The target is a bacterial histidine phosphatase family protein.

Target sequence: MKELCLVRHAKSSWKYPKLDDFERPLNKRGQKNAPFMGKILHQLEFTPDLIITSPASRAAMTARIFAFEIKYPLESILYLSSVYESNERNLIQLLRELDDNLEKIMLVGHNPALTHLANNIGDYPISNLPTSGVFCVALGITSWSGIKNNAGKLKYFEFPKKHA

Starting minibinder sequence: EDFEIYLVMVLEDLSGNKLYFFIIETEEGAYSYFAEVDKDGNIYLNNKPGLTKEIAEKIKEIIKKEQ

All structures and outcomes here are computed predictions, with no affinity measurements behind them.

## Design 1: N17Y

Binder N17, on the second strand, rests against target F68. Replacing it with tyrosine is expected to hurt. Y17 meets the same residue and finds no new partner, so the contacts do not explain the loss.

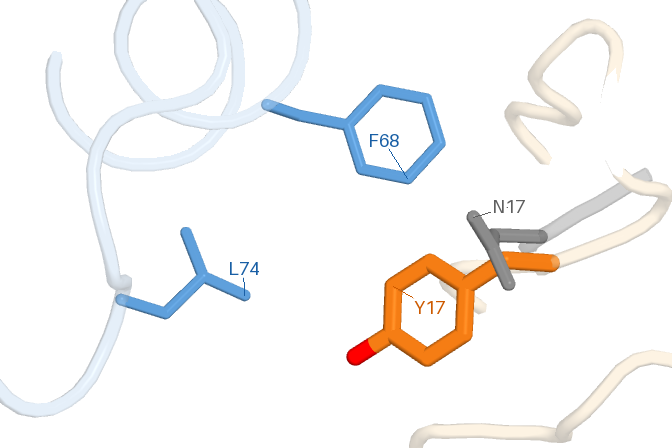
N17Y near target F68 and L74, with the old side chain gray, the new one orange and target residues blue. These views use one predicted model apiece and draw its polar contacts as dashes; the text counts only contacts that most of the models share.

## Design 2: M9E

On the binder's first strand, M9 lies against target Q31, P35, M61 and I65. With glutamate here, the modelled interface deteriorates sharply, and the binder can no longer be placed reliably. Burying a charge in this largely nonpolar patch probably costs too much.

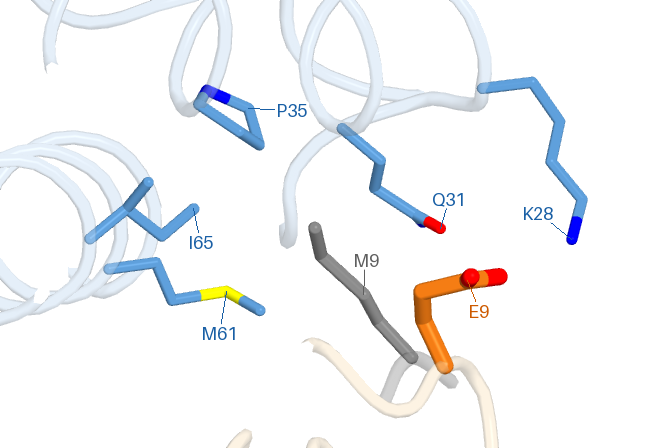
M9E with target Q31, P35, M61 and I65.

## Design 3: L11F

Binder L11, further along that strand, contacts target P35, I65 and F68. Phenylalanine is expected to hurt badly. No dependable complex emerges, perhaps because a rigid ring does not fit the space leucine occupies.

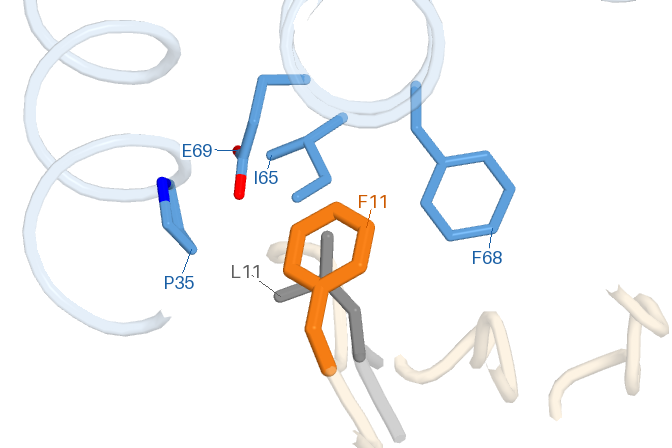
L11F among target P35, I65, F68 and E69.

## Design 4: F34I

Binder F34, on the third strand, covers target R64 and L74. Mutation to isoleucine makes the modelled interface deteriorate severely, leaving the binding geometry uncertain. A shorter, branched side chain plausibly cannot replace the flat face that a ring offers to arginine and leucine.

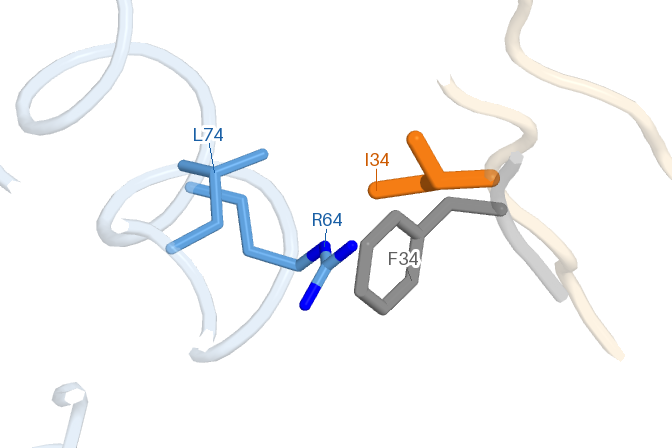
F34I beside target R64 and L74.

## Design 5: E12Y

Binder E12, on the first strand, only grazes target F68. Tyrosine leaves the modelled interface essentially unchanged. Its contact is just as marginal, suggesting that this side chain points mostly away from the target.

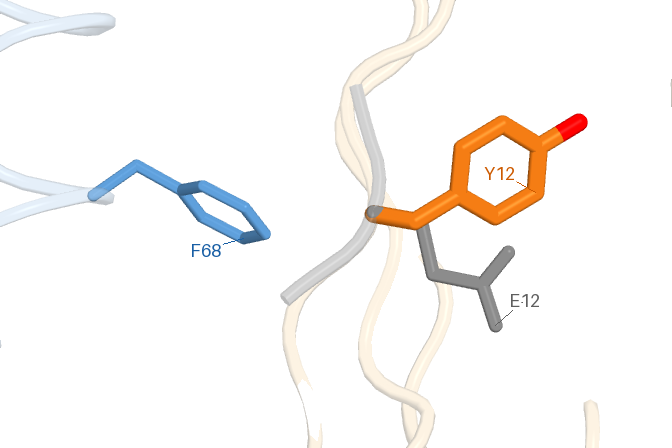
E12Y near target F68.

## Design 6: L19Q

Binder L19, on the second strand, sits against target R64, F68 and L74. Exchanging it for glutamine is expected to hurt.

Q19 keeps those neighbours and hydrogen-bonds to the side chain and backbone of R64, which also gains a salt bridge with binder E36. However, binder M9 loses target M61, and binder D13 loses its salt bridge to target K71. The new polar bonds apparently fail to repay these losses and the removal of a hydrophobic side chain.

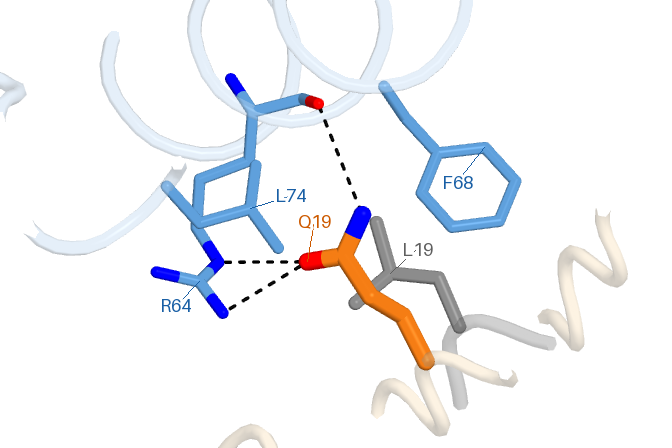
L19Q with target R64, F68 and L74.

## Design 7: L11F and Y31F

This design pairs L11F, at the site touching target P35, I65 and F68, with Y31F on the binder's third strand, where tyrosine brushes target L19 and E23. The modelled interface deteriorates greatly, and no trustworthy arrangement is found. L11F did as much alone, so the result says little about Y31F.

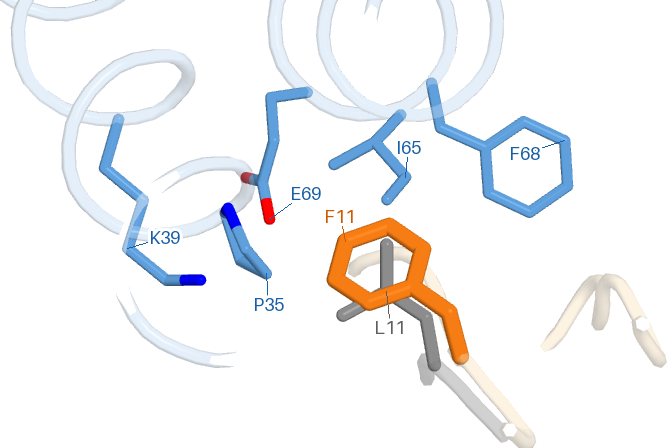
L11F amid target P35, K39, I65, F68 and E69.

## Design 8: Y31F and S32T

Here Y31F, at the fringe near target L19 and E23, accompanies S32T. Binder S32 makes a backbone hydrogen bond to target E23 and another hydrogen bond to target S57. The modelled interface improves, and both mutations enter the baseline.

F31 remains peripheral. T32 keeps serine's bonds, adds a hydrogen bond to E23 and nestles against S57, while binder A30 gains contact with target K18. Threonine's combination of hydroxyl and methyl groups is a plausible cause, although neither mutation is tested alone.

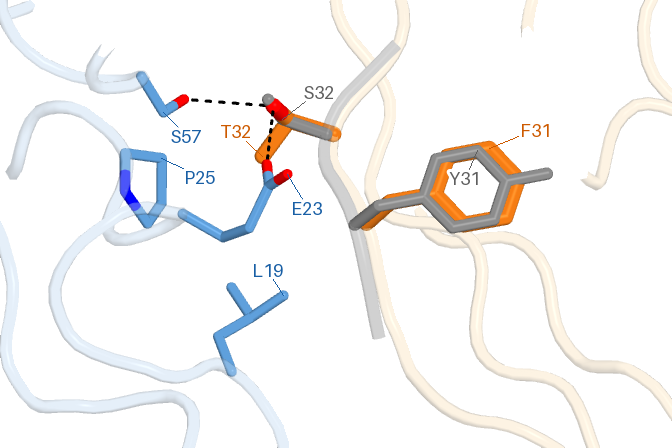
Y31F and S32T with target L19, E23, P25 and S57.

## Design 9: V8A

Binder V8, on the first strand, lightly touches target Q31 and M61. Trimming it to alanine is expected to hurt considerably. A8 no longer reaches M61, and binder E25 loses its packing and salt bridge with target K18. Even a light contact may help seat the binder's sheet.

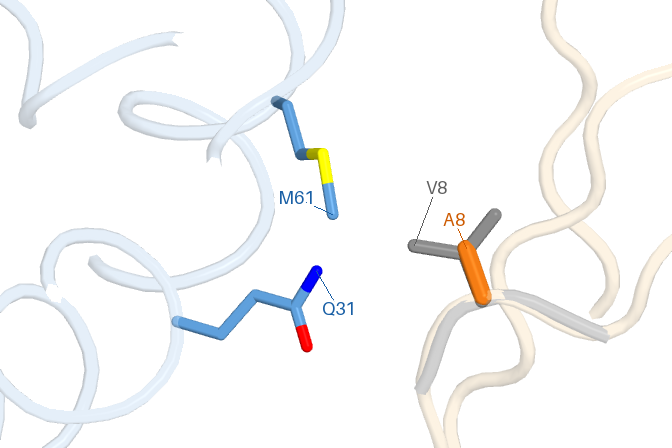
V8A beside target Q31 and M61.

## Design 10: L19Y and F21W

Two second-strand residues change together: binder L19, which meets target R64, F68 and L74, and binder F21, which meets target M61, R64 and I65. The modelled interface deteriorates drastically, with no credible placement of the binder. Two larger side chains may overcrowd this helix face, but their effects cannot be separated.

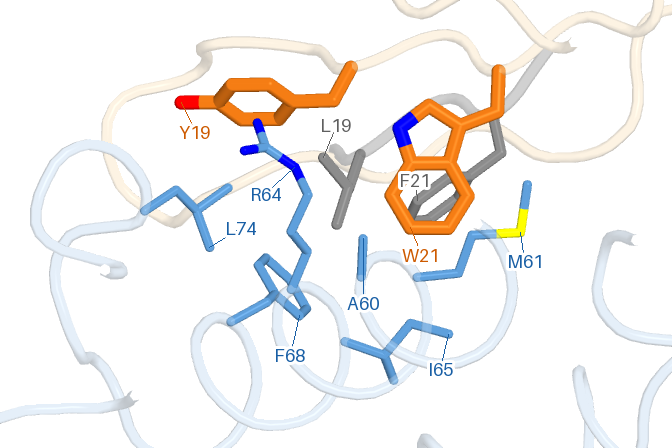
L19Y and F21W with target M61, R64, I65, F68 and L74.

## Design 11: E12Q

This mutation removes the charge from binder E12, which skims target F68. It is expected to make little difference. Q12 stays equally distant, consistent with a position that contributes little.

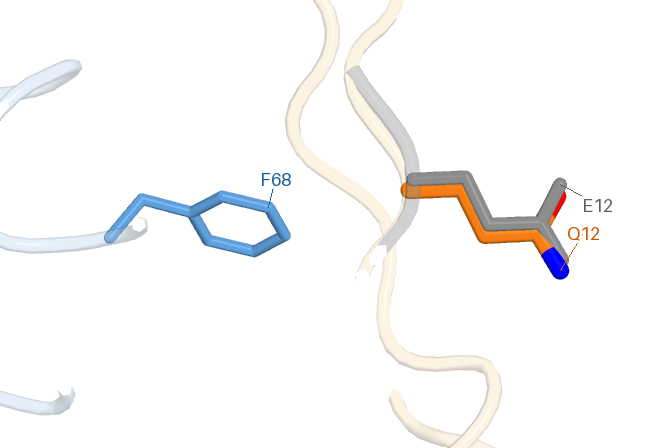
E12Q near target F68.

## Design 12: L11F

Binder L11, against target P35, I65 and F68, again becomes phenylalanine, now in the baseline carrying F31 and T32. The mutation is expected to hurt substantially.

This time a complex can be modelled. F11 keeps leucine's partners and reaches target E69, but binder M9 loses target M61 and binder F34 loses target L74. The ring seems to wedge the surfaces apart elsewhere.

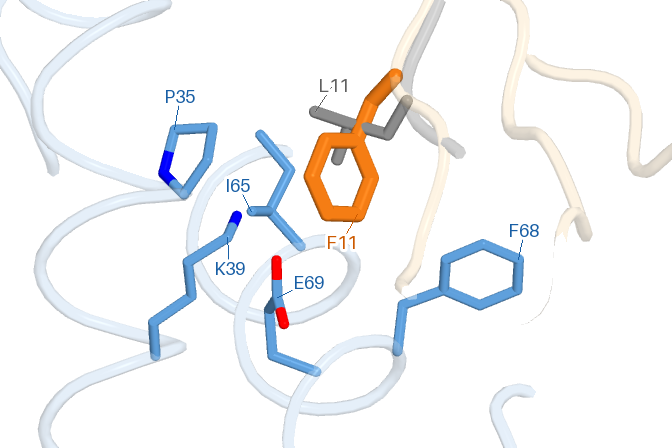
L11F surrounded by target P35, K39, I65, F68 and E69.

## Design 13: L11M

Methionine now replaces binder L11 against target P35, I65 and F68. The modelled interface holds about steady. M11 retains those contacts and, like phenylalanine, reaches target E69, but without the losses elsewhere. Its flexible chain probably adapts where a ring cannot.

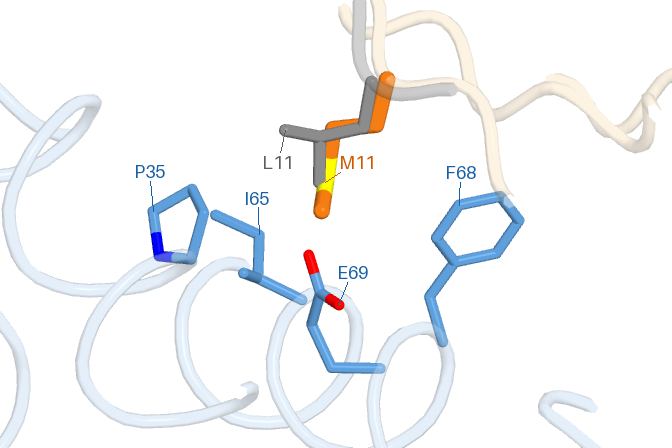
L11M with target P35, I65, F68 and E69.

## Design 14: K18S

Binder K18, on the second strand, has only glancing contact with target F68. With serine in its place, the modelled interface improves, and K18S joins the baseline. S18 is just as marginal, so the contacts leave the gain unexplained.

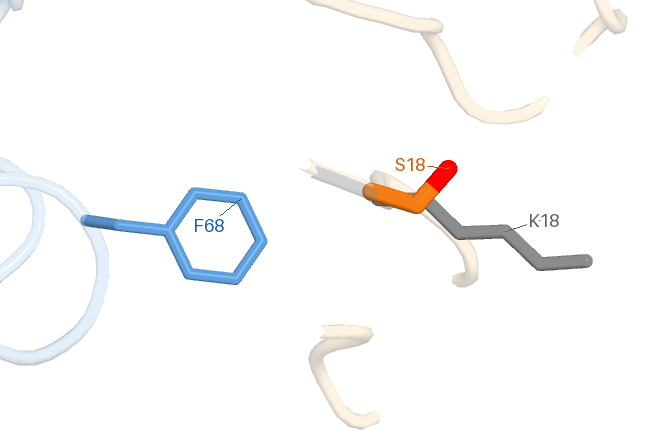
K18S near target F68.

## Design 15: A30Y

Binder A30, on the third strand, tucks against the target loop residues K18 and L19. Tyrosine here is expected to hurt severely. Y30 touches the same pair, but binder I23 shifts from target L19 to target P25, and binder E25 loses its salt bridge to target K18. The added bulk likely disturbs the fit around this loop.

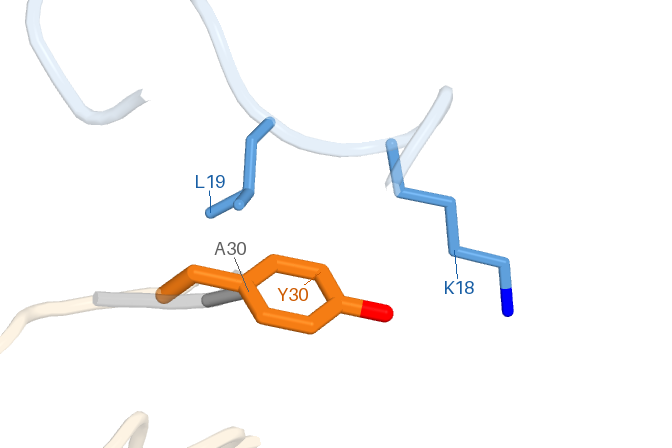
A30Y against target K18 and L19.

## Design 16: N46Q

Binder N46 lies in a loop with no lasting target contact. Lengthening it to glutamine is expected to be roughly neutral. Q46 also finds no stable partner, presumably remaining in solvent.

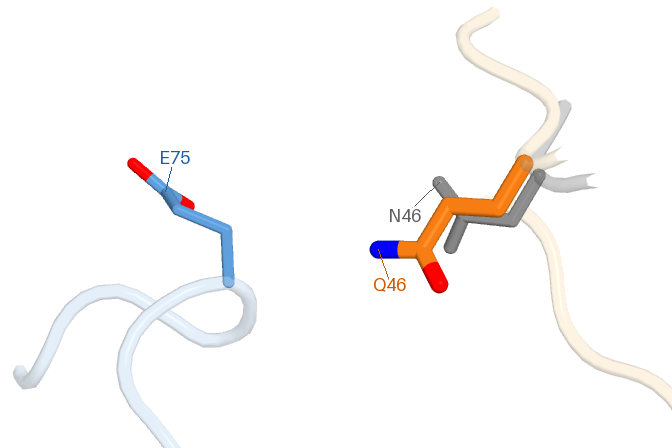
N46Q with target E75.

## Design 17: V8L

Binder V8, in loose contact with target Q31 and M61, becomes leucine. The mutation is expected to help and is carried into the baseline. L8 sits firmly against both residues and extends to target P25. Together with the alanine result, this suggests a hydrophobic space that valine only partly fills.

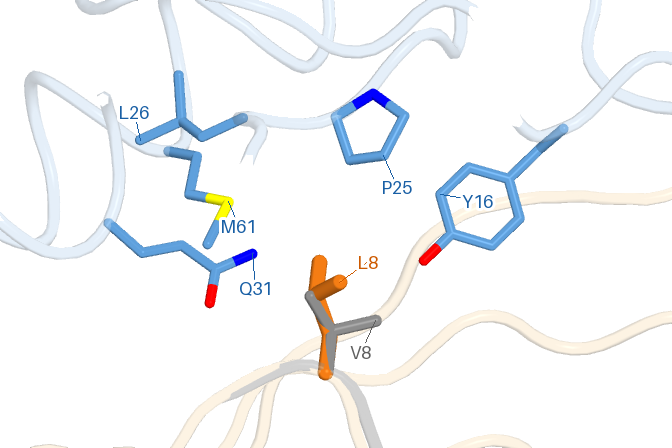
V8L with target P25, Q31 and M61.

## Design 18: E12S and F34Y

Serine replaces binder E12, at the edge of target F68, and tyrosine replaces binder F34, over target R64 and L74. The modelled interface is about the same, so the baseline stands. S12 remains peripheral, and Y34 keeps both contacts. Although the mutations are not separated, the contrast with F34I suggests that the aromatic ring is what matters.

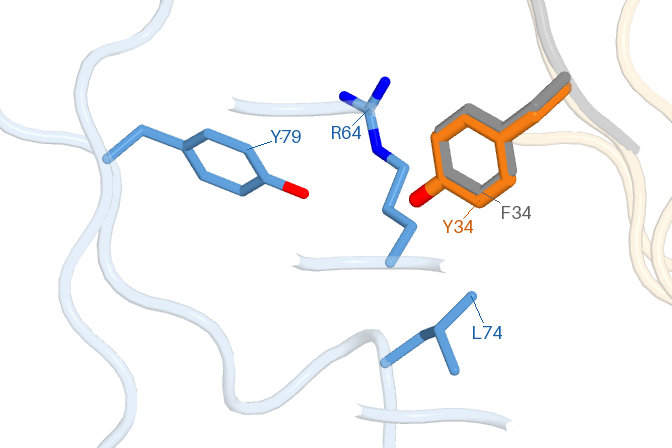
F34Y with target R64, L74 and Y79.

## The resulting binder

The best design is design 17, which carries V8L, K18S, Y31F and S32T. Its interface is modelled with confidence and is predicted to be far better than the starting one.

Final sequence: EDFEIYLLMVLEDLSGNSLYFFIIETEEGAFTYFAEVDKDGNIYLNNKPGLTKEIAEKIKEIIKKEQ

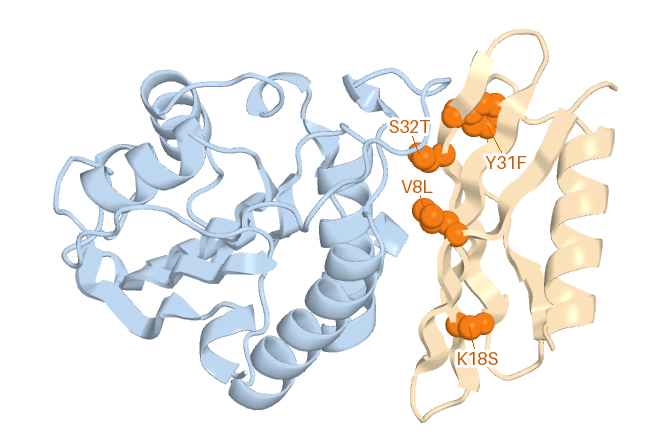
The final complex, with the target pale blue, the binder pale orange and side chains that differ from the start as orange spheres.

## What the predictions favor

The predictions favor a sheet that lays well-fitted hydrophobic side chains across target P35, M61, R64, I65, F68 and L74. Binder positions 8, 9, 11, 19, 21 and 34 carry this surface. The preferred choices are leucine at 8, methionine at 9, leucine or methionine at 11, leucine at 19 and an aromatic ring at 34. Phenylalanine is retained at 21, which is never varied alone.

Around this core, the models favor alanine at binder position 30 and threonine at 32, bonded to target E23 and S57, the threonine being tested only together with F31. Binder D13, E25 and K48 form salt bridges with target K71, K18 and E23, respectively. Serine at binder position 18 and asparagine at 17 fare better than the alternatives tried, for unclear reasons, while 12 and 46 appear tolerant.

The predictions disfavor a charge at binder position 9, a polar amide at 19, shrinking 8, removing the ring at 34, placing rings at 11 or 30, and enlarging 19 and 21 together. A new contact appears to be of little value when it costs established ones elsewhere.